Tuning a nanobody against a YcgL domain

The target is a YcgL domain-containing protein from a Halieaceae bacterium: MSECEPIEVDIYKTARRAETFLFVPAGVSPDAWPDGLADTFSPAERVMGLTLTAQQPLAAQPATEVMAAIKERGYFLQLPPNPISAVSPEESAEC

The starting binder is a 120-residue nanobody: DVQLVESGGGLVQAGGSLGLSCAASGTIDSDAVMGWYRQAPGKQREMVATSLSPNLIIYADSAKGRFTISRDNAKNTVYLQMNSLKPEDTAVYYCNYKVFYSDGTSENYWGQGTQVTVSS

The two are predicted to dock like this:
């Protein structure tokens, strides 16, 4: 398997949505977010930076899914964990 | 206003364990971000562990596998269990509580700090 390169990210939170976090590449300001995302996630505050690796435990999905989303569309919106767990987790040990 | 009180610090030999606690006074939003930071002499304050939510926890590389953060929202308390302590863990440890308000503002609350000293 190919090795995943770490991504430097900023994590944002809004008081409007409990347990909901937005991951964006480090240094990407809210001015650059897509309009629909800004409407959903405003007002937003930066919580912390993180070096995101494939092994980073996350609440609802593998870090590799978050990393792929950031590469593909420039952000990942993490919603509160899905109570249904029928999806197979076989890919969780990658990289 | 929120006031934070750390406890549990002290002197311990290398390889030992300490448990830190931080109790918050006042009303706390259960959706708050809670964490532990430390500052050694001559160094910048660094994150040790952050609980973004009960299920989303970030550890610094130096803490991973040795330290465990936990929170008890009913008691407005955050804990840091430190195992396999090393002399380089010697620092003042601060708890941090970040609250986010619906008007788009946020506040950071810091404790006074508790000294942890690990002798070799």
């Amino acid at each position: 398997m190919s090795e995943c390169e770490p991504i430097e990210v900023d994590i944002y939170k809004t008081a409007r949505r409990a347990e909901t976090f937005l991951f964006v590449p480090a240094g990407v300001s809210p001015d650059a977010w897509p309009d629909g995302l800004a409407d959903t996630f405003s007002p937003a505050e930066r919580v912390m930076g993180l070096t995101l690796t494939a092994q980073q435990p996350l609440a609802a999905q593998p870090a590799t899914e978050v990393m792929a989303a950031i590469k593909e569309r420039g952000y990942f919106l993490q919603l509160p964990p899905n109570p249904i767990s029928a999806v197979s987790p076989e890919e969780s040990a990658e990289c | 206003d929120v006031q934070l009180v750390e406890s549990g610090g002290g002197l311990v030999q290398a390889g030992g364990s300490l448990g830190l606690s931080c109790a918050a006074s006042g009303t706390i939003d259960s959706d708050a971000v809670m964490g532990w930071y430390r500052q050694a002499p001559g160094k910048q304050r660094e994150m040790v562990a952050t609980s973004l939510s009960p299920n989303l926890i970030i550890y610094a590389d130096s803490a991973k596998g040795r330290f465990t953060i936990s929170r008890d929202n009913a008691k407005n308390t955050v804990y840091l269990q430190m195992n396999s302590l090393k002399p380089e863990d010697t620092a003042v440890y601060y708890c941090n509580y970040k609250v986010f308000y619906s008007d788009g503002t946020s506040e950071n609350y810091w404790g006074q700090g508790t000294q942890v000293t690990v002798s070799s």

Numbering runs sequentially along each chain, with no antibody scheme. All structures and outcomes here are computed, with effects judged at the predicted interface and nothing measured.

The nanobody's CDR2 lies on a hydrophobic patch: L52 against the target's I11, F21, V47 and M48, S53 against F21, L56 against F21 and L58, and I58 against M48 and L50. In CDR1, D31 forms a salt bridge with the target's K13, packs against A18 and hydrogen-bonds to the E19 backbone, while V33 touches V47. In CDR3, F100 covers the target's K13, E45 and V47. Each candidate changes the binder and is compared with the incumbent, the best design so far.

The first candidate combines D31N, S53R, L56D and I58V and is computed to be strongly unfavorable. No reliable binding pose emerges. Losing the charge that pairs with the target's K13 and putting a carboxylate against its F21 are both plausible causes.

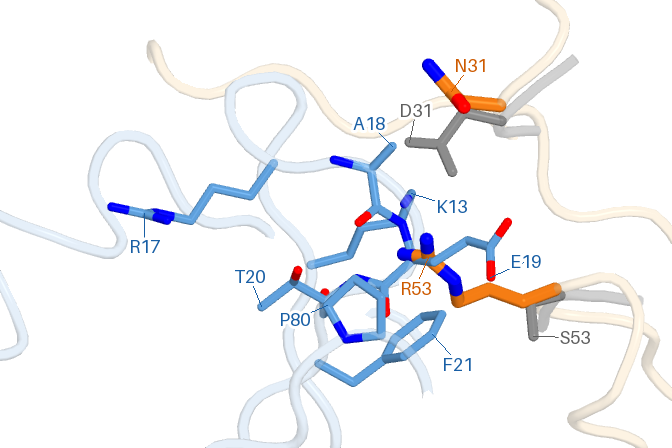
D31N and S53R, laid onto the earlier pose near the target's K13, E19 and F21, with old side chains gray, new ones orange and target residues blue. Dashes in these pictures mark polar contacts in a single prediction; only those that persist from model to model count as bonds in the text.

D31K with N55V is computed to be unfavorable. The lysine keeps contact with the target's A18 and hydrogen-bonds to the A15 backbone, but the K13 salt bridge and E19 hydrogen bond disappear. V55 adds packing on the target's A59 and P81, apparently too little to offset placing like charges together.

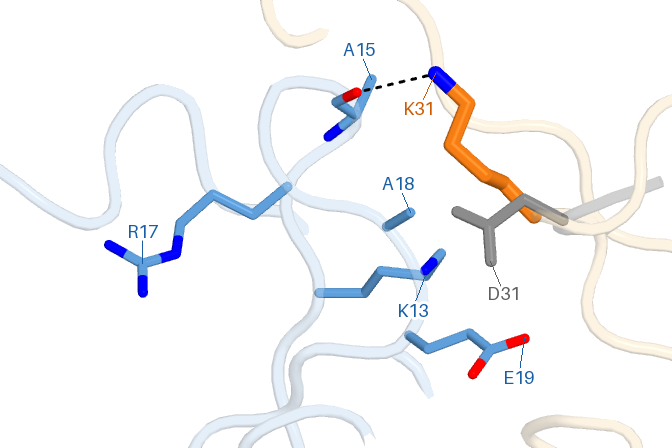
D31K beside the target's K13, A15, A18 and E19.

For V33Y, I58L, G104Y and T105N, the computed effect is strongly unfavorable. The complex has no dependable pose. Tyrosine may be too bulky where V33 meets the target's V47, though any of the four changes could contribute.

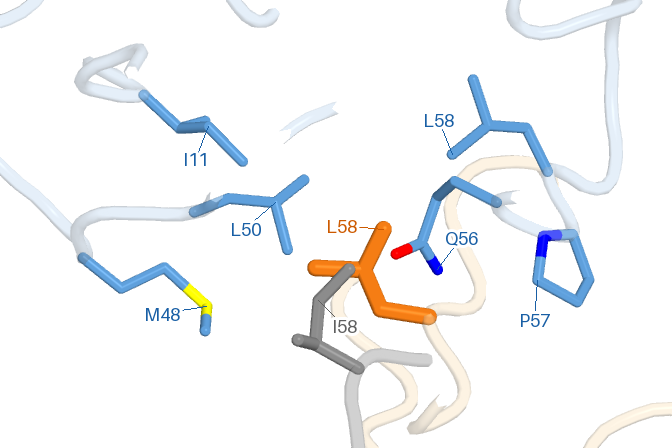
The binder's I58L near the target's I11, M48 and L50.

D31T, V33P, L52F and S102G together are also computed to be very unfavorable. With no settled pose, the cause is uncertain, but the set removes the CDR1 salt bridge and enlarges a leucine already fitted among four hydrophobic target residues.

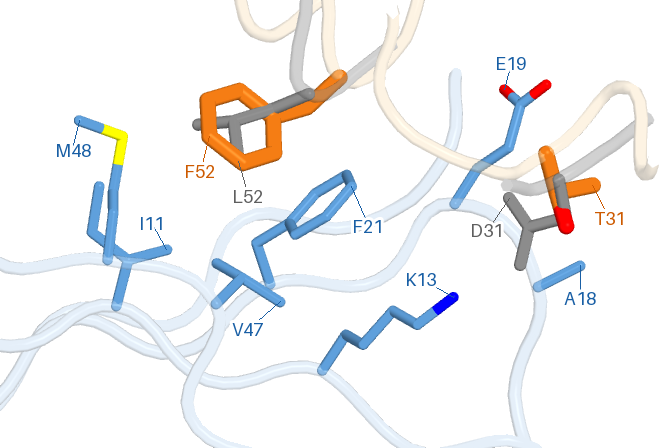
L52F and D31T with the target's I11, K13, F21, V47 and M48.

Pairing N55I with I57L is computed to be neutral. I55 packs against the target's A59 and P81, the L57 backbone hydrogen-bonds to its Q56, and F100 reaches its A15, while S53 loses contact with F21. The gains and the loss may cancel, and the starting design stays.

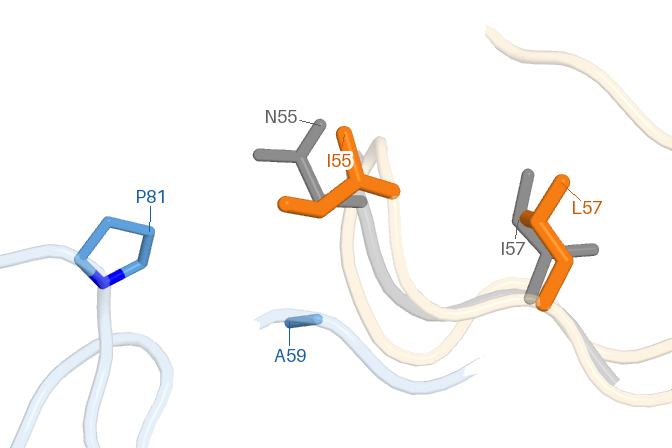
N55I and I57L, with the target's A59 and P81.

Next come D31Y, S53D, L56S and S102G, computed to be highly unfavorable. The model cannot place the binder with confidence. Again the acid facing the target's K13 is gone, and a small polar residue replaces the leucine covering its F21 and L58.

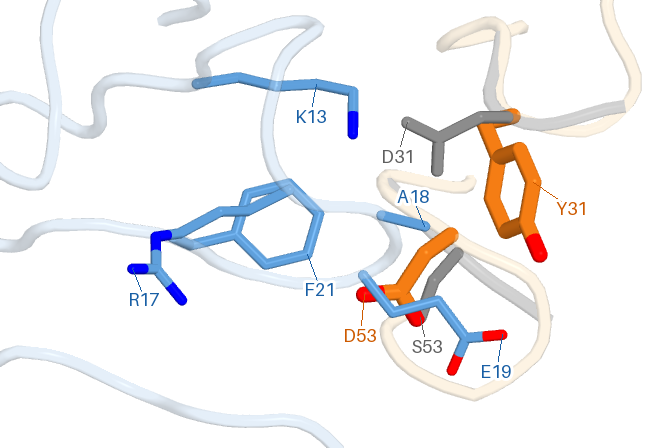
D31Y and S53D, laid onto the earlier pose near the target's K13, E19 and F21.

K98W with S102E, both in CDR3, is computed to be favorable. K98 only grazes the target's V47, whereas the broad tryptophan ring packs against both E45 and V47. Position 102 remains at the fringe, near the target's A15 and P43, so the new packing is the likelier explanation, though it is not isolated. Both changes enter the incumbent.

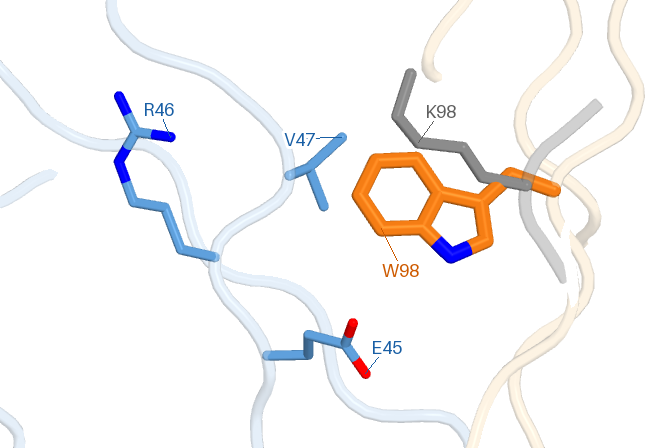
K98W beside the target's E45, R46 and V47.

The computed result for L56Y with F100K is unfavorable. The binder adopts a different pose. Y56 now lies against the target's L37, T40, Y75 and L77, and K100 forms a salt bridge with its E19. These contacts replace those of two hydrophobic residues that presumably help hold the original orientation.

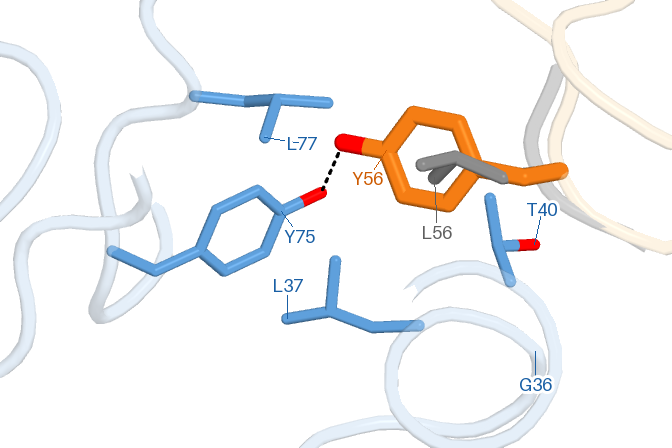
L56Y, with the old binder laid onto the new pose, near the target's L37, T40, Y75 and L77.

D31R, L56V, W98R and F100I are computed to be strongly unfavorable as a group. No credible pose remains. The set reverses the charge facing the target's K13 and alters three packing residues at once, so it says little about any single change.

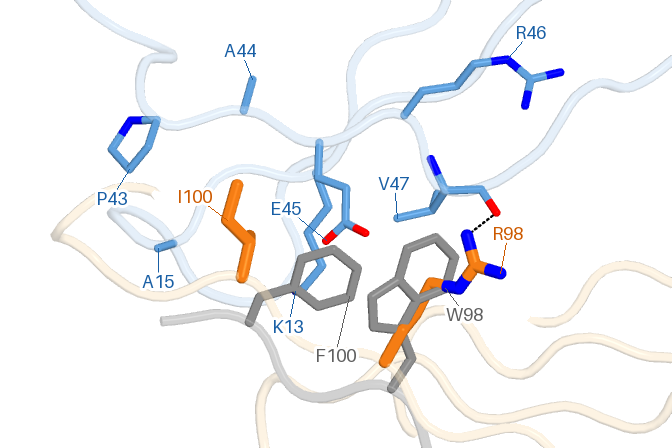
F100I and W98R near the target's K13, E45, R46 and V47.

A candidate with T50P, P54S, L56F and Y101V is computed to be very unfavorable. Its placement on the target is unresolved. T50 normally touches the target's M48, and adding one proline while removing another could reshape CDR2.

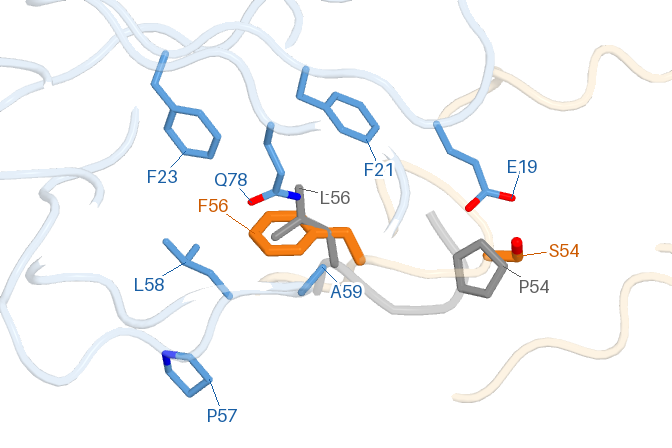
L56F and P54S, laid onto the earlier pose near the target's E19, F21, F23 and L58.

D31Y with L56G has a strongly unfavorable computed effect. Just two changes leave the binder without a trustworthy pose. One removes the salt bridge to the target's K13 and the other strips the side chain from over its F21 and L58, suggesting that at least one of these contacts is central.

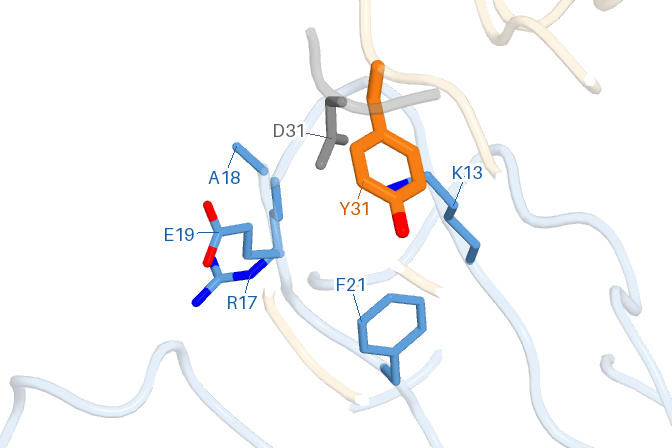
D31Y, laid onto the earlier pose near the target's K13, A18 and E19.

With L56F and I58V, the computed outcome is essentially unchanged. F56 keeps the target's F21 and L58 and adds I11 and F23, while the binder's L52 loses I11. V58 still packs against the target's M48 and L50. The patch seems to accept different hydrophobic shapes without rewarding this redistribution, and the incumbent stands.

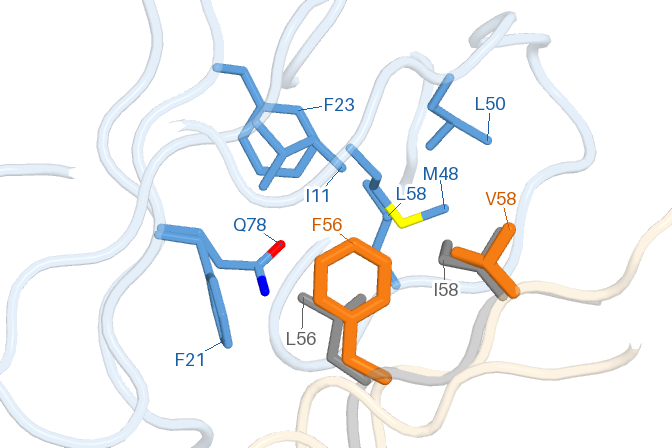
L56F and I58V among the target's I11, F21, F23, M48, L50 and L58.

I57L with N108Q is computed to be favorable. The contacts do not explain why: position 57 only brushes the target's Q56 and P57 before and after, and position 108 has no lasting contact. Both changes are carried forward.

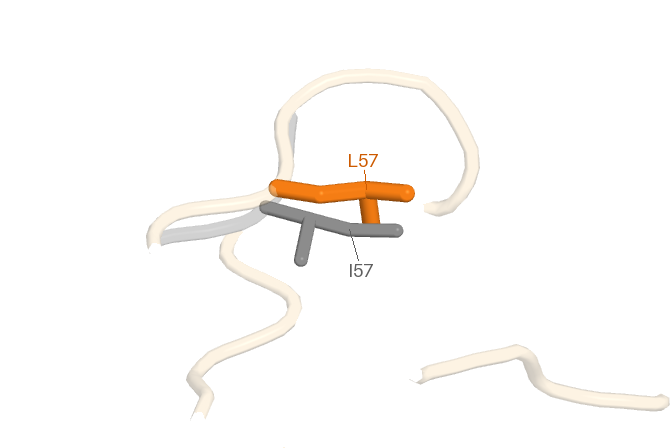
The binder's I57L, with no target residue close enough to be drawn.

F100Q and Y101P are computed to be strongly unfavorable. Glutamine hydrogen-bonds to the backbone of the target's K13, T14 and A15 but gives up the phenylalanine's packing on E45 and V47. In CDR2, L52 loses the target's M48 and S53 loses F21. Polar bonds seem a poor substitute for the ring, although the proline may also distort CDR3.

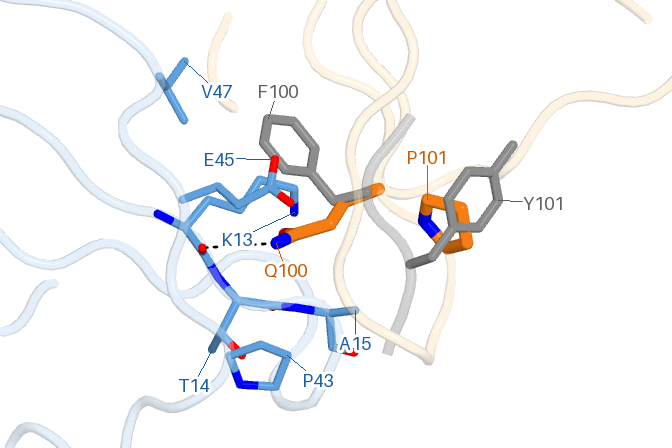
F100Q and Y101P near the target's K13, T14, A15, E45 and V47.

The combination V33I, N55Y, W98R and V99P is computed to be favorable. Where tryptophan packs on the target's V47, arginine forms a salt bridge with E45 and hydrogen-bonds to the R46 and V47 backbone, a good match for an acidic strand edge. The S106 backbone also gains a hydrogen bond to the target's E45. Y55 extends its packing from the target's P81 to E19, I33 keeps K13 and V47, and P99 makes no steady contact. Credit cannot be divided, but W98R evidently need not cause the pose loss seen earlier. All four join the incumbent.

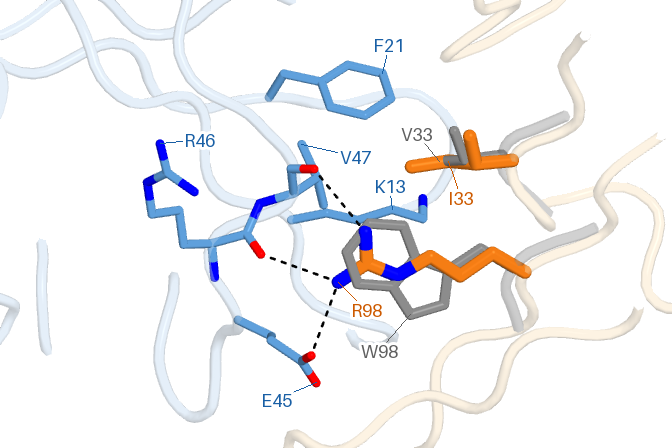
W98R and V33I with the target's K13, E45, R46 and V47.

P54N with Y55V is computed to be strongly unfavorable. Tyrosine's packing on the target's E19 and P81 gives way to glancing valine contacts, and N54 stays peripheral. Losing the ring may matter, as may losing the proline's restraint on CDR2.

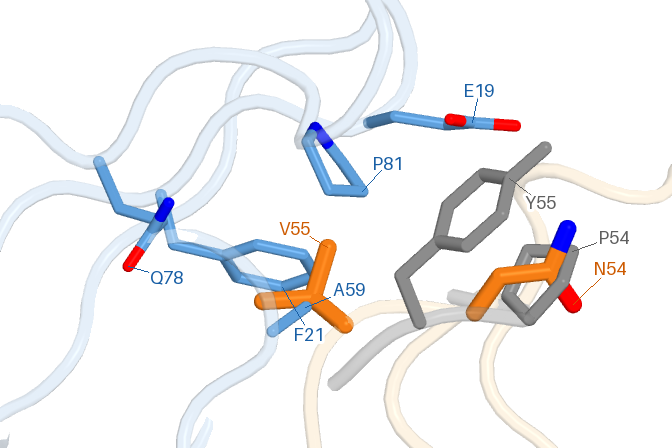
Y55V and P54N near the target's E19, A59, Q78 and P81.

The best design therefore carries V33I, N55Y, I57L, K98R, V99P, S102E and N108Q. It is computed to be much more favorable than the start, with moderate confidence in its predicted interface.

Its sequence is: DVQLVESGGGLVQAGGSLGLSCAASGTIDSDAIMGWYRQAPGKQREMVATSLSPYLLIYADSAKGRFTISRDNAKNTVYLQMNSLKPEDTAVYYCNYRPFYEDGTSEQYWGQGTQVTVSS

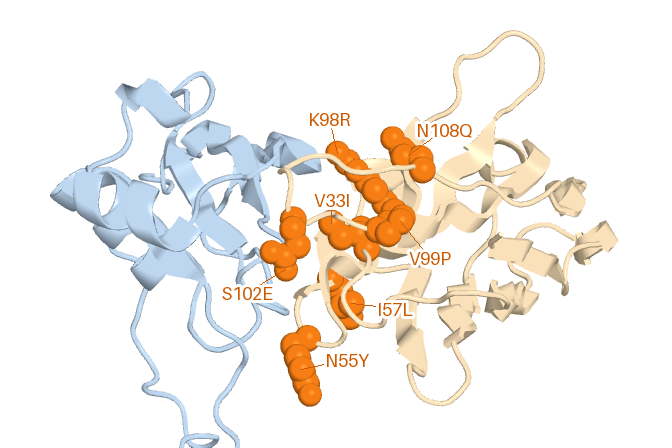
The final complex, with the target pale blue, the binder pale orange and side chains that differ from the start as orange spheres.

The predictions favor a hydrophobic center flanked by matched charges. Binder positions 52, 56 and 58 should be hydrophobic, covering the target's I11, F21, F23, M48, L50 and L58. An aspartate at 31 suits the target's K13, an arginine at 98 suits its E45 and neighboring backbone, and a phenylalanine at 100 spans its K13, E45 and V47. A branched aliphatic residue at 33 and a tyrosine at 55 complete the packing.

The predictions disfavor replacing D31, making 56 small or polar, making 100 polar, and replacing P54, although each was tried only alongside other changes. Extra contacts alone do not ensure a better computed interface, especially when they displace existing ones.